The surface covered by this nanobody consisted of a helix, the loop and strand following it, and a neighbouring strand and turn, where hydrophobic side chains lay among lysines and arginines. It belonged to the target, UPF0102 protein B5M54_03255 from unclassified Candidatus Aminicenantes.

Target sequence: MPAVTKNTLQEKEDKKSYGHKGELLAVRYLQRKKYDVLETNFRFGRGEIDIIAKDKDTLVFVEVKTRRNEVFGYPEEGVNRQKQKQIKAVARGYLFQKKVKAASIRFDVIAVCYRSPEDYSIHHIPDAF

Starting nanobody sequence: QWQLVESGGGLVQAGGSLRLSCTASGRIFSDDIMGWYRQTAGNEREWVAFILSERYIGYADSVKGRFTISRDNAKNTVYLQMNSLKPEDTAVYYCARYSFDRDTGLYDLYWGQGTPVTVSS

The predicted pose of the binder on its target:
Amino acid sequence: MPAVTKNTLQEKEDKKSYGHKGELLAVRYLQRKKYDVLETNFRFGRGEIDIIAKDKDTLVFVEVKTRRNEVFGYPEEGVNRQKQKQIKAVARGYLFQKKVKAASIRFDVIAVCYRSPEDYSIHHIPDAF
Amino acid sequence: QWQLVESGGGLVQAGGSLRLSCTASGRIFSDDIMGWYRQTAGNEREWVAFILSERYIGYADSVKGRFTISRDNAKNTVYLQMNSLKPEDTAVYYCARYSFDRDTGLYDLYWGQGTPVTVSS
């Protein structure tokens, strides 16, 4: 009697939908704050950076996290040290490949916290790591 | 003070192989990306490959599967093994290092002098 399978599929689809929507919302959020969004989903090796943007002269690498509850942990819940090293390695690949010259480089987290699909909040953590 | 010296270029027939070497004077840093660009006459330098570590390597689409980048930390050297060479690979190959310069406060690329590679048909 696989009634649980039906509920599990809905949960998987909901998570994927929230994640994809969260990345789109983060891009719009950054654009409203006058960031120049340069690239999304940049890949290097087995790693990926969700958003690459420019805040004036600062190149900003952004990790987007989505959560489905009101309680949102502090930045350490979003990106562990192993993931931070991976993101920094991917960022170095971007800098080399694009011949980027920059005064500063910054790693941000944008957390999108859903109460429901239509009711969310965005928390931008500059210089998260 | 910080110098990159390329070697291993030359003339080779299509289908052949060459191994380029780039030796850095001074320290090899784990934060530095090393790699290769190439340049044909009248064009901008084009990216070929880079390496941060054995897990983080990238190749331009035009060379993927034919070129292999590696590094030997003991010798402060980065290698580019170029196989199945084509006439379109003819260029001056530049070793490059991307790093933070404490004195200027900028991230930038530092270039070697280049080693010419000619692939004849």

All structures and binding changes were computed rather than measured, reflecting how a structure prediction model rated each variant's interface. Residues are numbered sequentially along each chain, not by an antibody scheme.

In the starting model, Phe96 on the target helix was surrounded by binder residues including Ile33, Tyr37, Trp47 and Phe50. Of the binder's three recognition loops, CDR1 met target Arg92, CDR2 reached target Phe44, and CDR3 followed the target from Leu95 to Ile105. Each variant mutated the best binder so far, called the parent sequence, and was compared with it.

## Variant 1: Asp108 to Glu

Mutating Asp108 to Glu in CDR3 was predicted to weaken binding. The aspartate had formed a salt bridge with target Lys101. Glutamate kept the charge but was a carbon longer, so reach may have mattered, although the complex was too uncertain to confirm this.

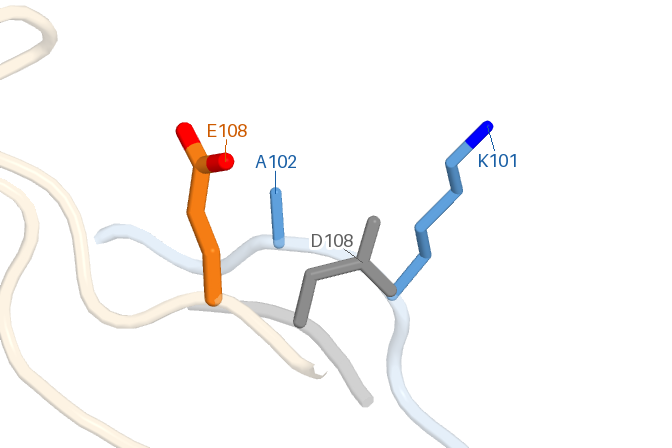
Asp108 to Glu, with the old side chain in gray, the new one in orange, and target Lys101 and Ala102 in blue. The close-ups each come from a single predicted structure, whose polar contacts are dashed; the text goes by what most predictions agree on, which may be fewer bonds.

## Variant 2: Positions 35, 52 and 56

Gly35 to Thr in CDR1, with Leu52 to Phe and Tyr56 to Thr in CDR2, ranked far lower. Gly35 had grazed target Phe96, Leu52 had rested on target Ala89, and Tyr56 had covered target Phe44, Gln86 and Ala89. Crowding or lost aromatic contact could have been responsible, but no reliable arrangement emerged.

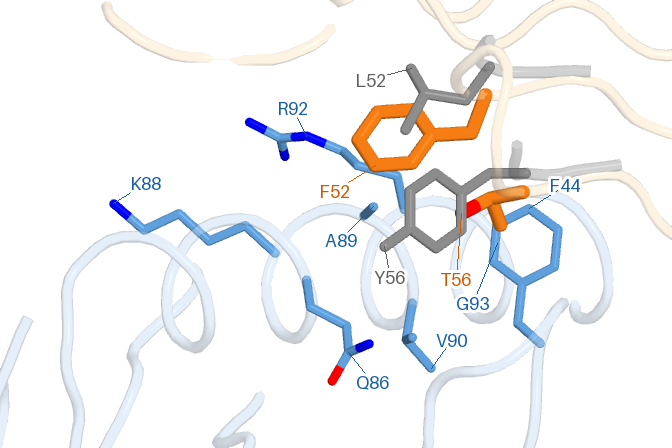
Tyr56 to Thr and Leu52 to Phe, laid onto the parent's pose near target Phe44, Gln86 and Ala89.

## Variant 3: Positions 56, 98 and 109

Predicted affinity was much lower with Tyr56 to Phe, Tyr98 to Lys and Leu109 to Asn. In CDR3, Tyr98 had contacted target Leu95 and hydrogen-bonded to the target's Val100 backbone, while Leu109 had touched target Phe96 and Lys99. The variant could not be placed confidently, but polar replacements plausibly suited this largely hydrophobic patch poorly.

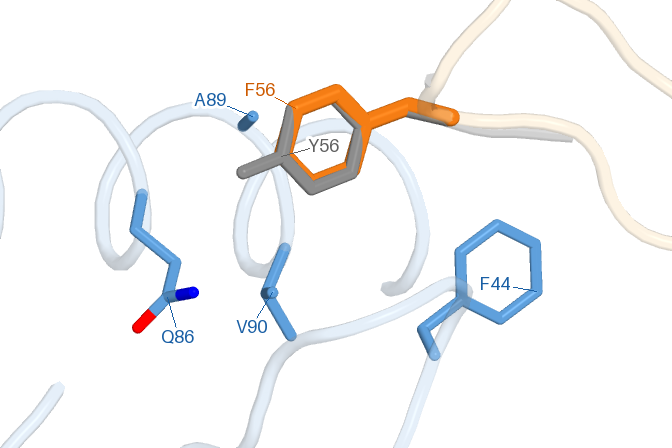
Tyr56 to Phe beside target Phe44, Gln86, Ala89 and Val90.

## Variant 4: Tyr107 to Val

Tyr107 to Val in CDR3 was predicted to be strongly deleterious. The tyrosine had leaned on target Ile105 and shared a backbone hydrogen bond with target Ala102. Valine branches close to the backbone and might have disturbed that pairing, though its own contacts remained uncertain.

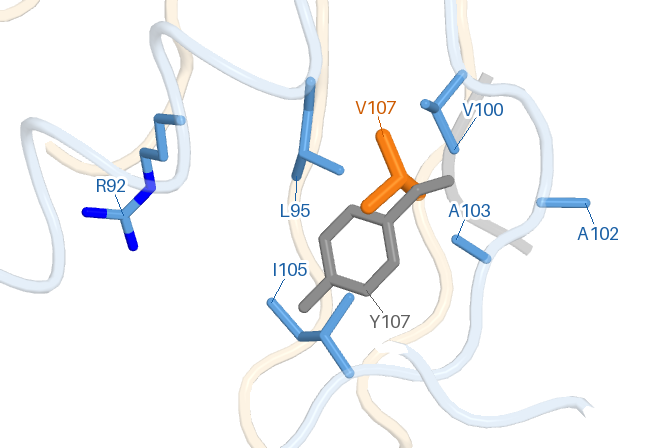
Tyr107 to Val near target Val100, Ala102 and Ile105.

## Variant 5: Ile33 to Leu

Changing Ile33 to Leu in CDR1 lowered predicted affinity. Isoleucine had fitted against target Arg92 and Phe96, whereas leucine gave no dependable model. Because the two are isomers, the result suggested that shape mattered here beyond hydrophobicity.

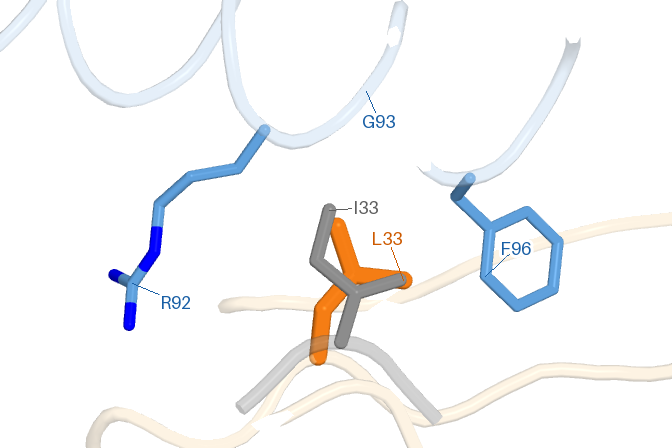
Ile33 to Leu beside target Arg92, Gly93 and Phe96.

## Variant 6: Arg102 to Phe

Arg102 to Phe in CDR3 was predicted to strengthen binding. Arginine had found no steady partner, but the ring settled among target Lys88, Ala91, Arg92, Leu95, Ile105 and Phe107. A hydrophobic pocket edged with positive charges probably suited an uncharged aromatic better than another cation.

Elsewhere, binder Asp31 gained contact with target Arg92, and binder Tyr107 lost its backbone bond to target Ala102. This variant became the parent sequence.

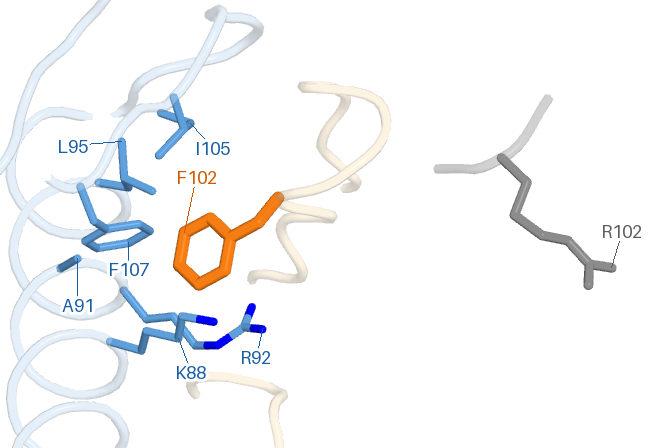
Arg102 to Phe, with the old binder laid onto the new pose, among target Lys88, Arg92, Leu95, Ile105 and Phe107.

## Variant 7: Positions 98, 100 and 105

Together, the CDR3 mutations Tyr98 to Glu, Phe100 to Met and Gly105 to Ile ranked far below the parent sequence. Both rings had lain against target Leu95, and Gly105 had paired with the backbone of target Ala103. Losing aromatic cover or loop flexibility may have hurt, but the new geometry was unreliable and the causes inseparable.

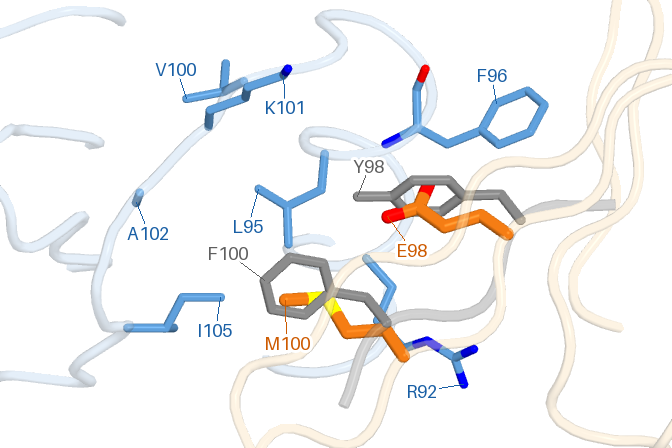
Phe100 to Met and Tyr98 to Glu near target Leu95, Phe96, Val100 and Ile105.

## Variant 8: Positions 33, 55 and 107

Combining Ile33 to Val, Arg55 to Asn and Tyr107 to Ser gave much higher predicted affinity. Valine, branched like isoleucine, kept contact with target Arg92 and Phe96. In CDR2, Asn55 preserved a backbone hydrogen bond with target Arg46 while removing a positive charge beside it. Ser107 retained the tyrosine's contact with target Lys101 and added hydrogen bonds to the target backbone at Val100 and Lys101.

Reduced repulsion and extra hydrogen bonding were both plausible contributors, but no mutation was tested alone. All three entered the parent sequence.

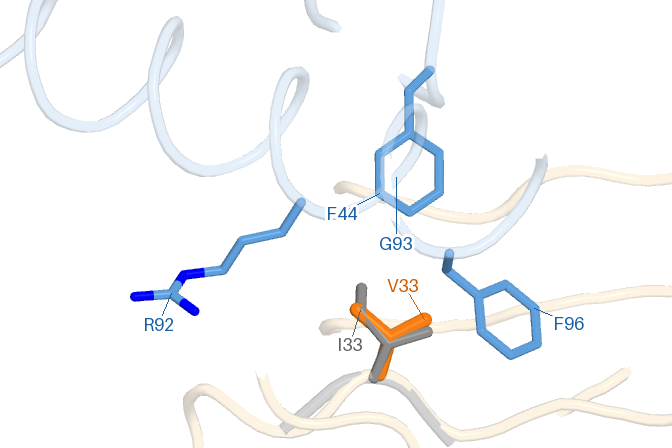
Ile33 to Val near target Phe44, Arg92 and Phe96.

## Variant 9: Positions 55, 100 and 103

Asn55 to Gly, Phe100 to Tyr and Asp103 to Glu were jointly predicted to be deleterious. Glycine kept the backbone bond to target Arg46 but had no side chain to lay against it. Tyr100 added a hydrogen bond to the backbone of target Ala103, while binder Gly105 lost its own, suggesting an unfavorable trade. Neither acid at binder position 103 engaged the target steadily.

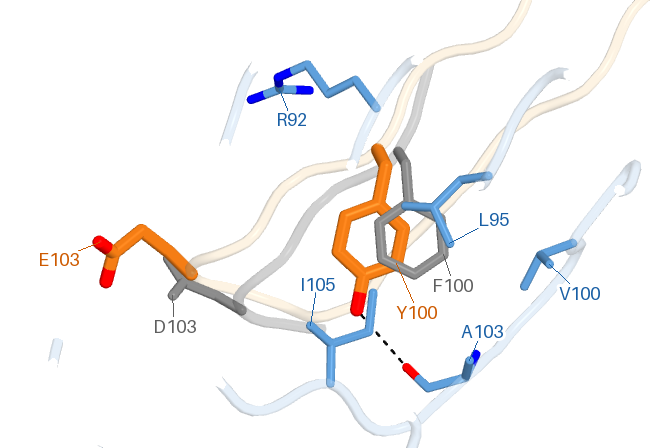
Phe100 to Tyr and Asp103 to Glu with target Arg92, Leu95, Ala103 and Ile105.

## Variant 10: Gly105 to Met

Gly105 to Met ranked lower. Methionine retained the backbone bond to target Ala103 and added contact with target Ile105, while binder Tyr98 lost a hydrogen bond to target Leu95. These mixed changes did not clearly explain the decline; the loop may have preferred a conformation more accessible to glycine.

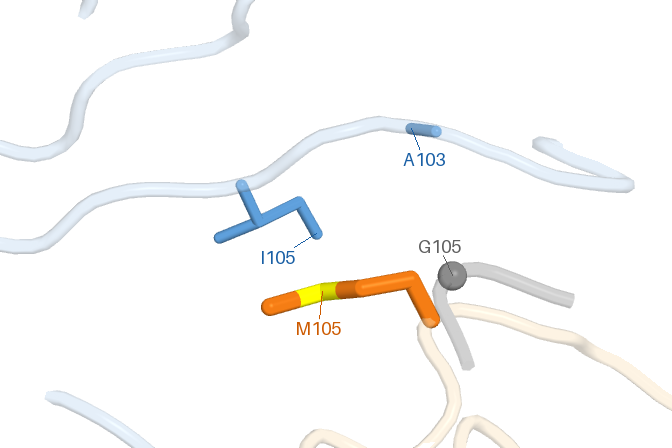
Gly105 to Met beside target Ala103 and Ile105.

## Variant 11: Tyr56 to Asn

Tyr56 to Asn was predicted to be neutral and was not kept. The ring had spanned target Phe44, Gln86, Ala89 and Val90. Asparagine touched only target Phe44 but also hydrogen-bonded to its backbone, perhaps compensating for the smaller contact surface.

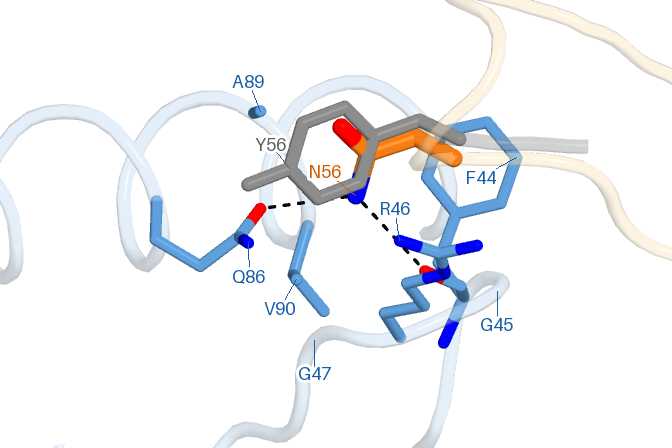
Tyr56 to Asn near target Phe44, Gln86, Ala89 and Val90.

## Variant 12: Gly105 to Pro

With Gly105 to Pro, predicted affinity was lower. Proline lacks a backbone amide hydrogen and restricts the chain, and either property could explain why the bond to target Ala103 disappeared. Binder Tyr98 also lost its hydrogen bonds to target Leu95 and Val100, suggesting that the disturbance spread along CDR3.

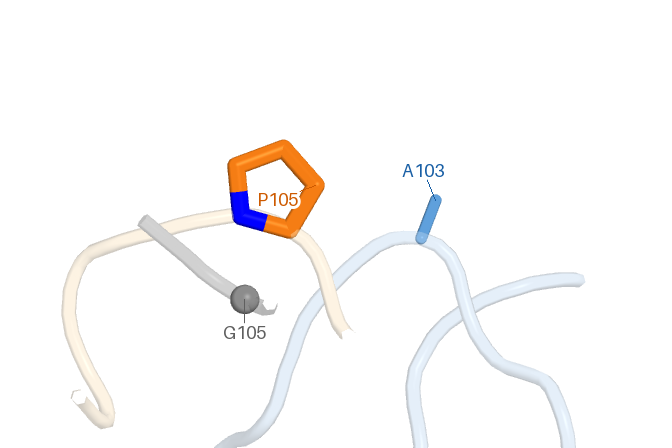
Gly105 to Pro beside target Ala103.

## Variant 13: Asn55 to Glu

Asn55 to Glu left predicted binding essentially unchanged, so asparagine stayed. The backbone bond to target Arg46 persisted, but packing against that residue was lost and no salt bridge formed. A nearby opposite charge was apparently not enough to help.

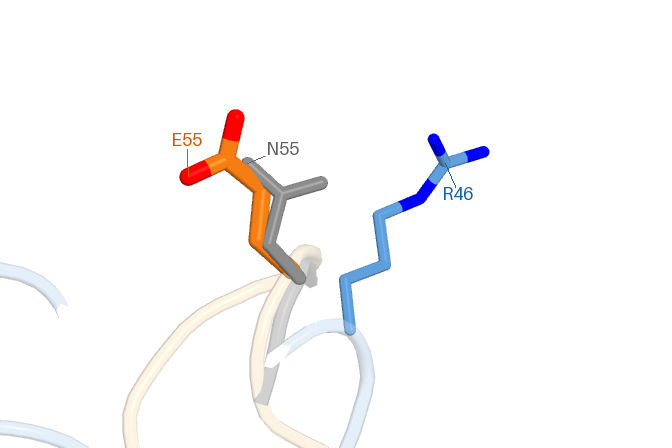
Asn55 to Glu beside target Arg46.

## Variant 14: Tyr56 to His

Tyr56 to His ranked about level with the parent sequence, which was retained. The smaller ring still reached target Phe44 and Ala89, though not Gln86 or Val90. Like asparagine, it hydrogen-bonded to the backbone of target Phe44, suggesting a similar exchange of packing for polar contact.

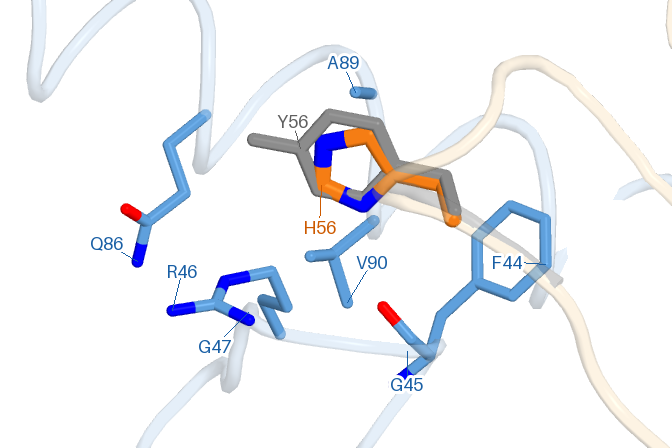
Tyr56 to His near target Phe44, Gly45 and Ala89.

## Variant 15: Positions 35, 56 and 109

The combination of Gly35 to Ser, Tyr56 to Asn and Leu109 to Gly was predicted to be neutral and was not carried forward. Ser35 made fuller contact with target Phe96, Asn56 again bonded to target Phe44, and Gly109 gave up contact with target Lys99. The leucine seemed dispensable here, although gains and losses could have cancelled.

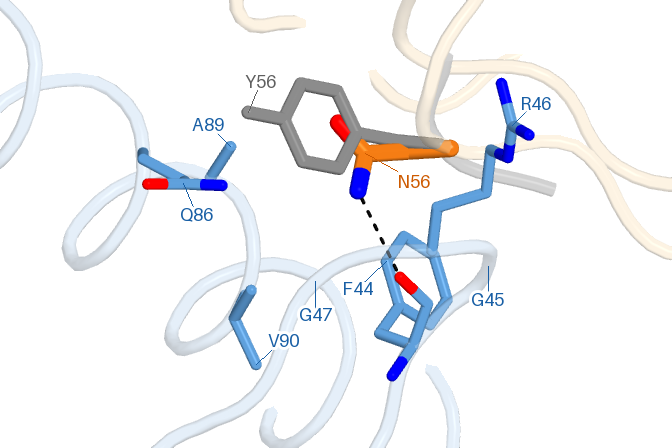
Tyr56 to Asn with target Phe44, Gly45 and Ala89.

## Variant 16: Positions 55, 56 and 105

Asn55 to Trp, Tyr56 to Met and Gly105 to Trp were predicted to weaken binding greatly. Trp55 touched target Arg46 without the backbone bond, Met56 kept most of the tyrosine's contacts, and Trp105 spread over target Ala103, Ser104 and Ile105. Binder Phe100 also lost its backbone hydrogen bond to target Arg92. The added bulk may have strained the loops more than the extra contact repaid.

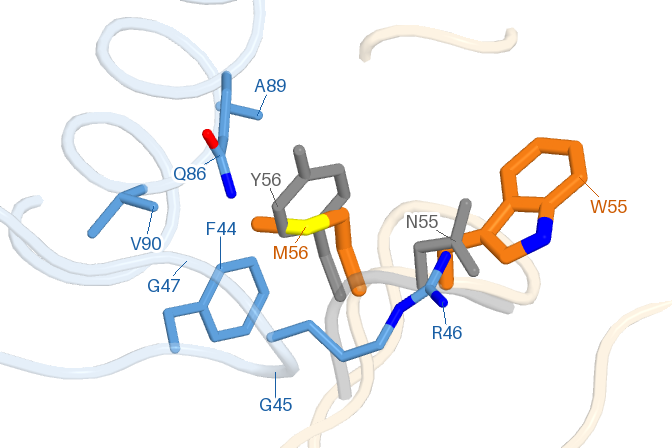
Tyr56 to Met and Asn55 to Trp near target Phe44, Arg46, Ala89 and Val90.

## Variant 17: Phe102 to Tyr

Predicted affinity hardly moved with Phe102 to Tyr, and phenylalanine remained. Tyrosine occupied the same pocket and added hydrogen bonds to the target backbone at Lys88 and Arg92. These may only have offset the cost of removing its hydroxyl from water.

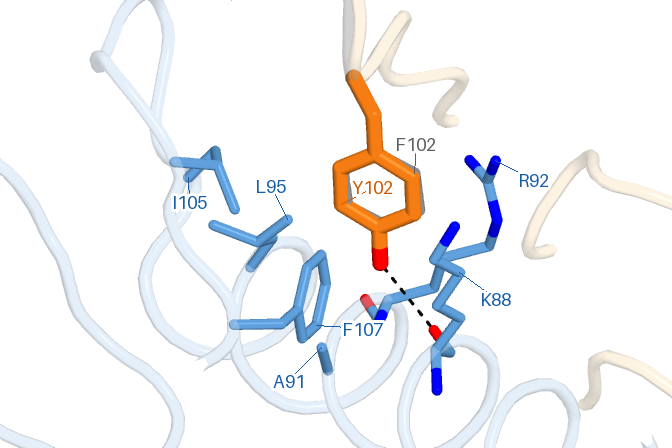
Phe102 to Tyr among target Lys88, Arg92, Leu95, Ile105 and Phe107.

## Variant 18: Gly58 to Asn

Gly58 to Asn in CDR2 was predicted to be beneficial. Glycine had only brushed target Phe44, whereas asparagine lay against it and hydrogen-bonded to the target backbone at Arg43 and Gly45. Binder Phe50 also regained contact with target Gln97. The amide probably helped by filling unused space and satisfying backbone groups, and the mutation joined the parent sequence.

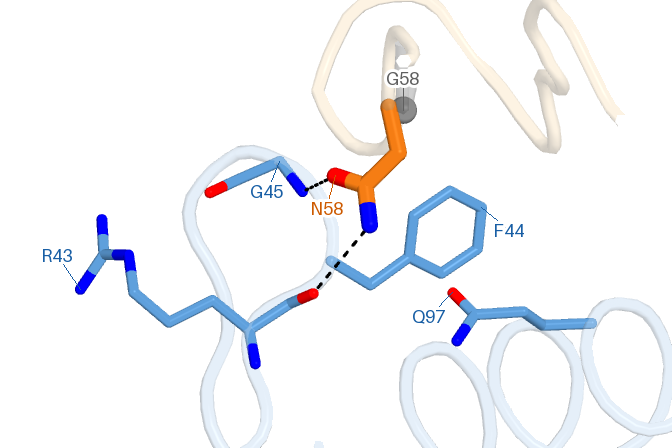
Gly58 to Asn near target Arg43, Phe44, Gly45 and Gln97.

## The resulting design and the target's preferences

Variant 18 was the best design overall and ranked far higher than the start. It carried Ile33 to Val, Arg55 to Asn, Gly58 to Asn, Arg102 to Phe and Tyr107 to Ser, and its interface was predicted with confidence.

Final nanobody sequence: QWQLVESGGGLVQAGGSLRLSCTASGRIFSDDVMGWYRQTAGNEREWVAFILSENYINYADSVKGRFTISRDNAKNTVYLQMNSLKPEDTAVYYCARYSFDFDTGLSDLYWGQGTPVTVSS

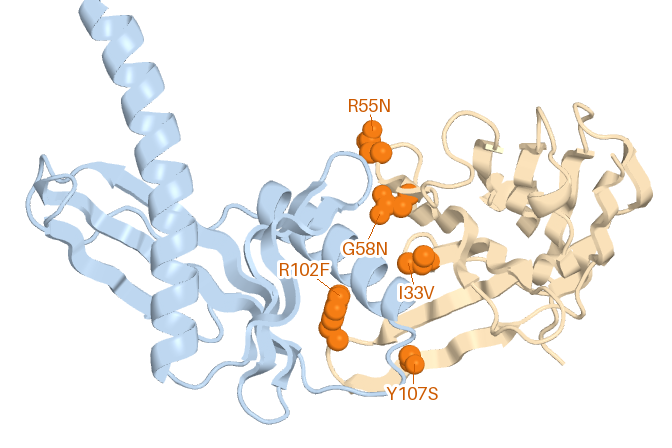
The whole final complex, with the target in pale blue, the binder in pale orange and side chains differing from the start as orange spheres.

The predictions favored hydrophobic cover along the target helix. An aromatic ring at binder position 102, either Phe or Tyr, suited the pocket around target Leu95, Ile105 and Phe107. Binder Tyr98 and Phe100 lay on target Leu95, while binder Tyr37, Phe50 and a beta-branched residue at 33 surrounded target Phe96.

At the edges, the predictions favored small polar residues bonding to the target backbone: Asn at binder position 58 and, on evidence from a combined variant, Ser at 107. Binder position 55 accepted Asn or Glu with its backbone bond intact, and 56 accepted Tyr, His or Asn.

They argued against replacing binder Gly105 and against arginine at binder position 102, and possibly 55, on this basic surface. In the starting binder, Leu at 33, Val at 107 and Glu at 108 were also disfavored, and both combinations placing a charge at 98 ranked far lower. Extra contacts alone did not ensure higher predicted affinity, especially when existing backbone hydrogen bonds were lost.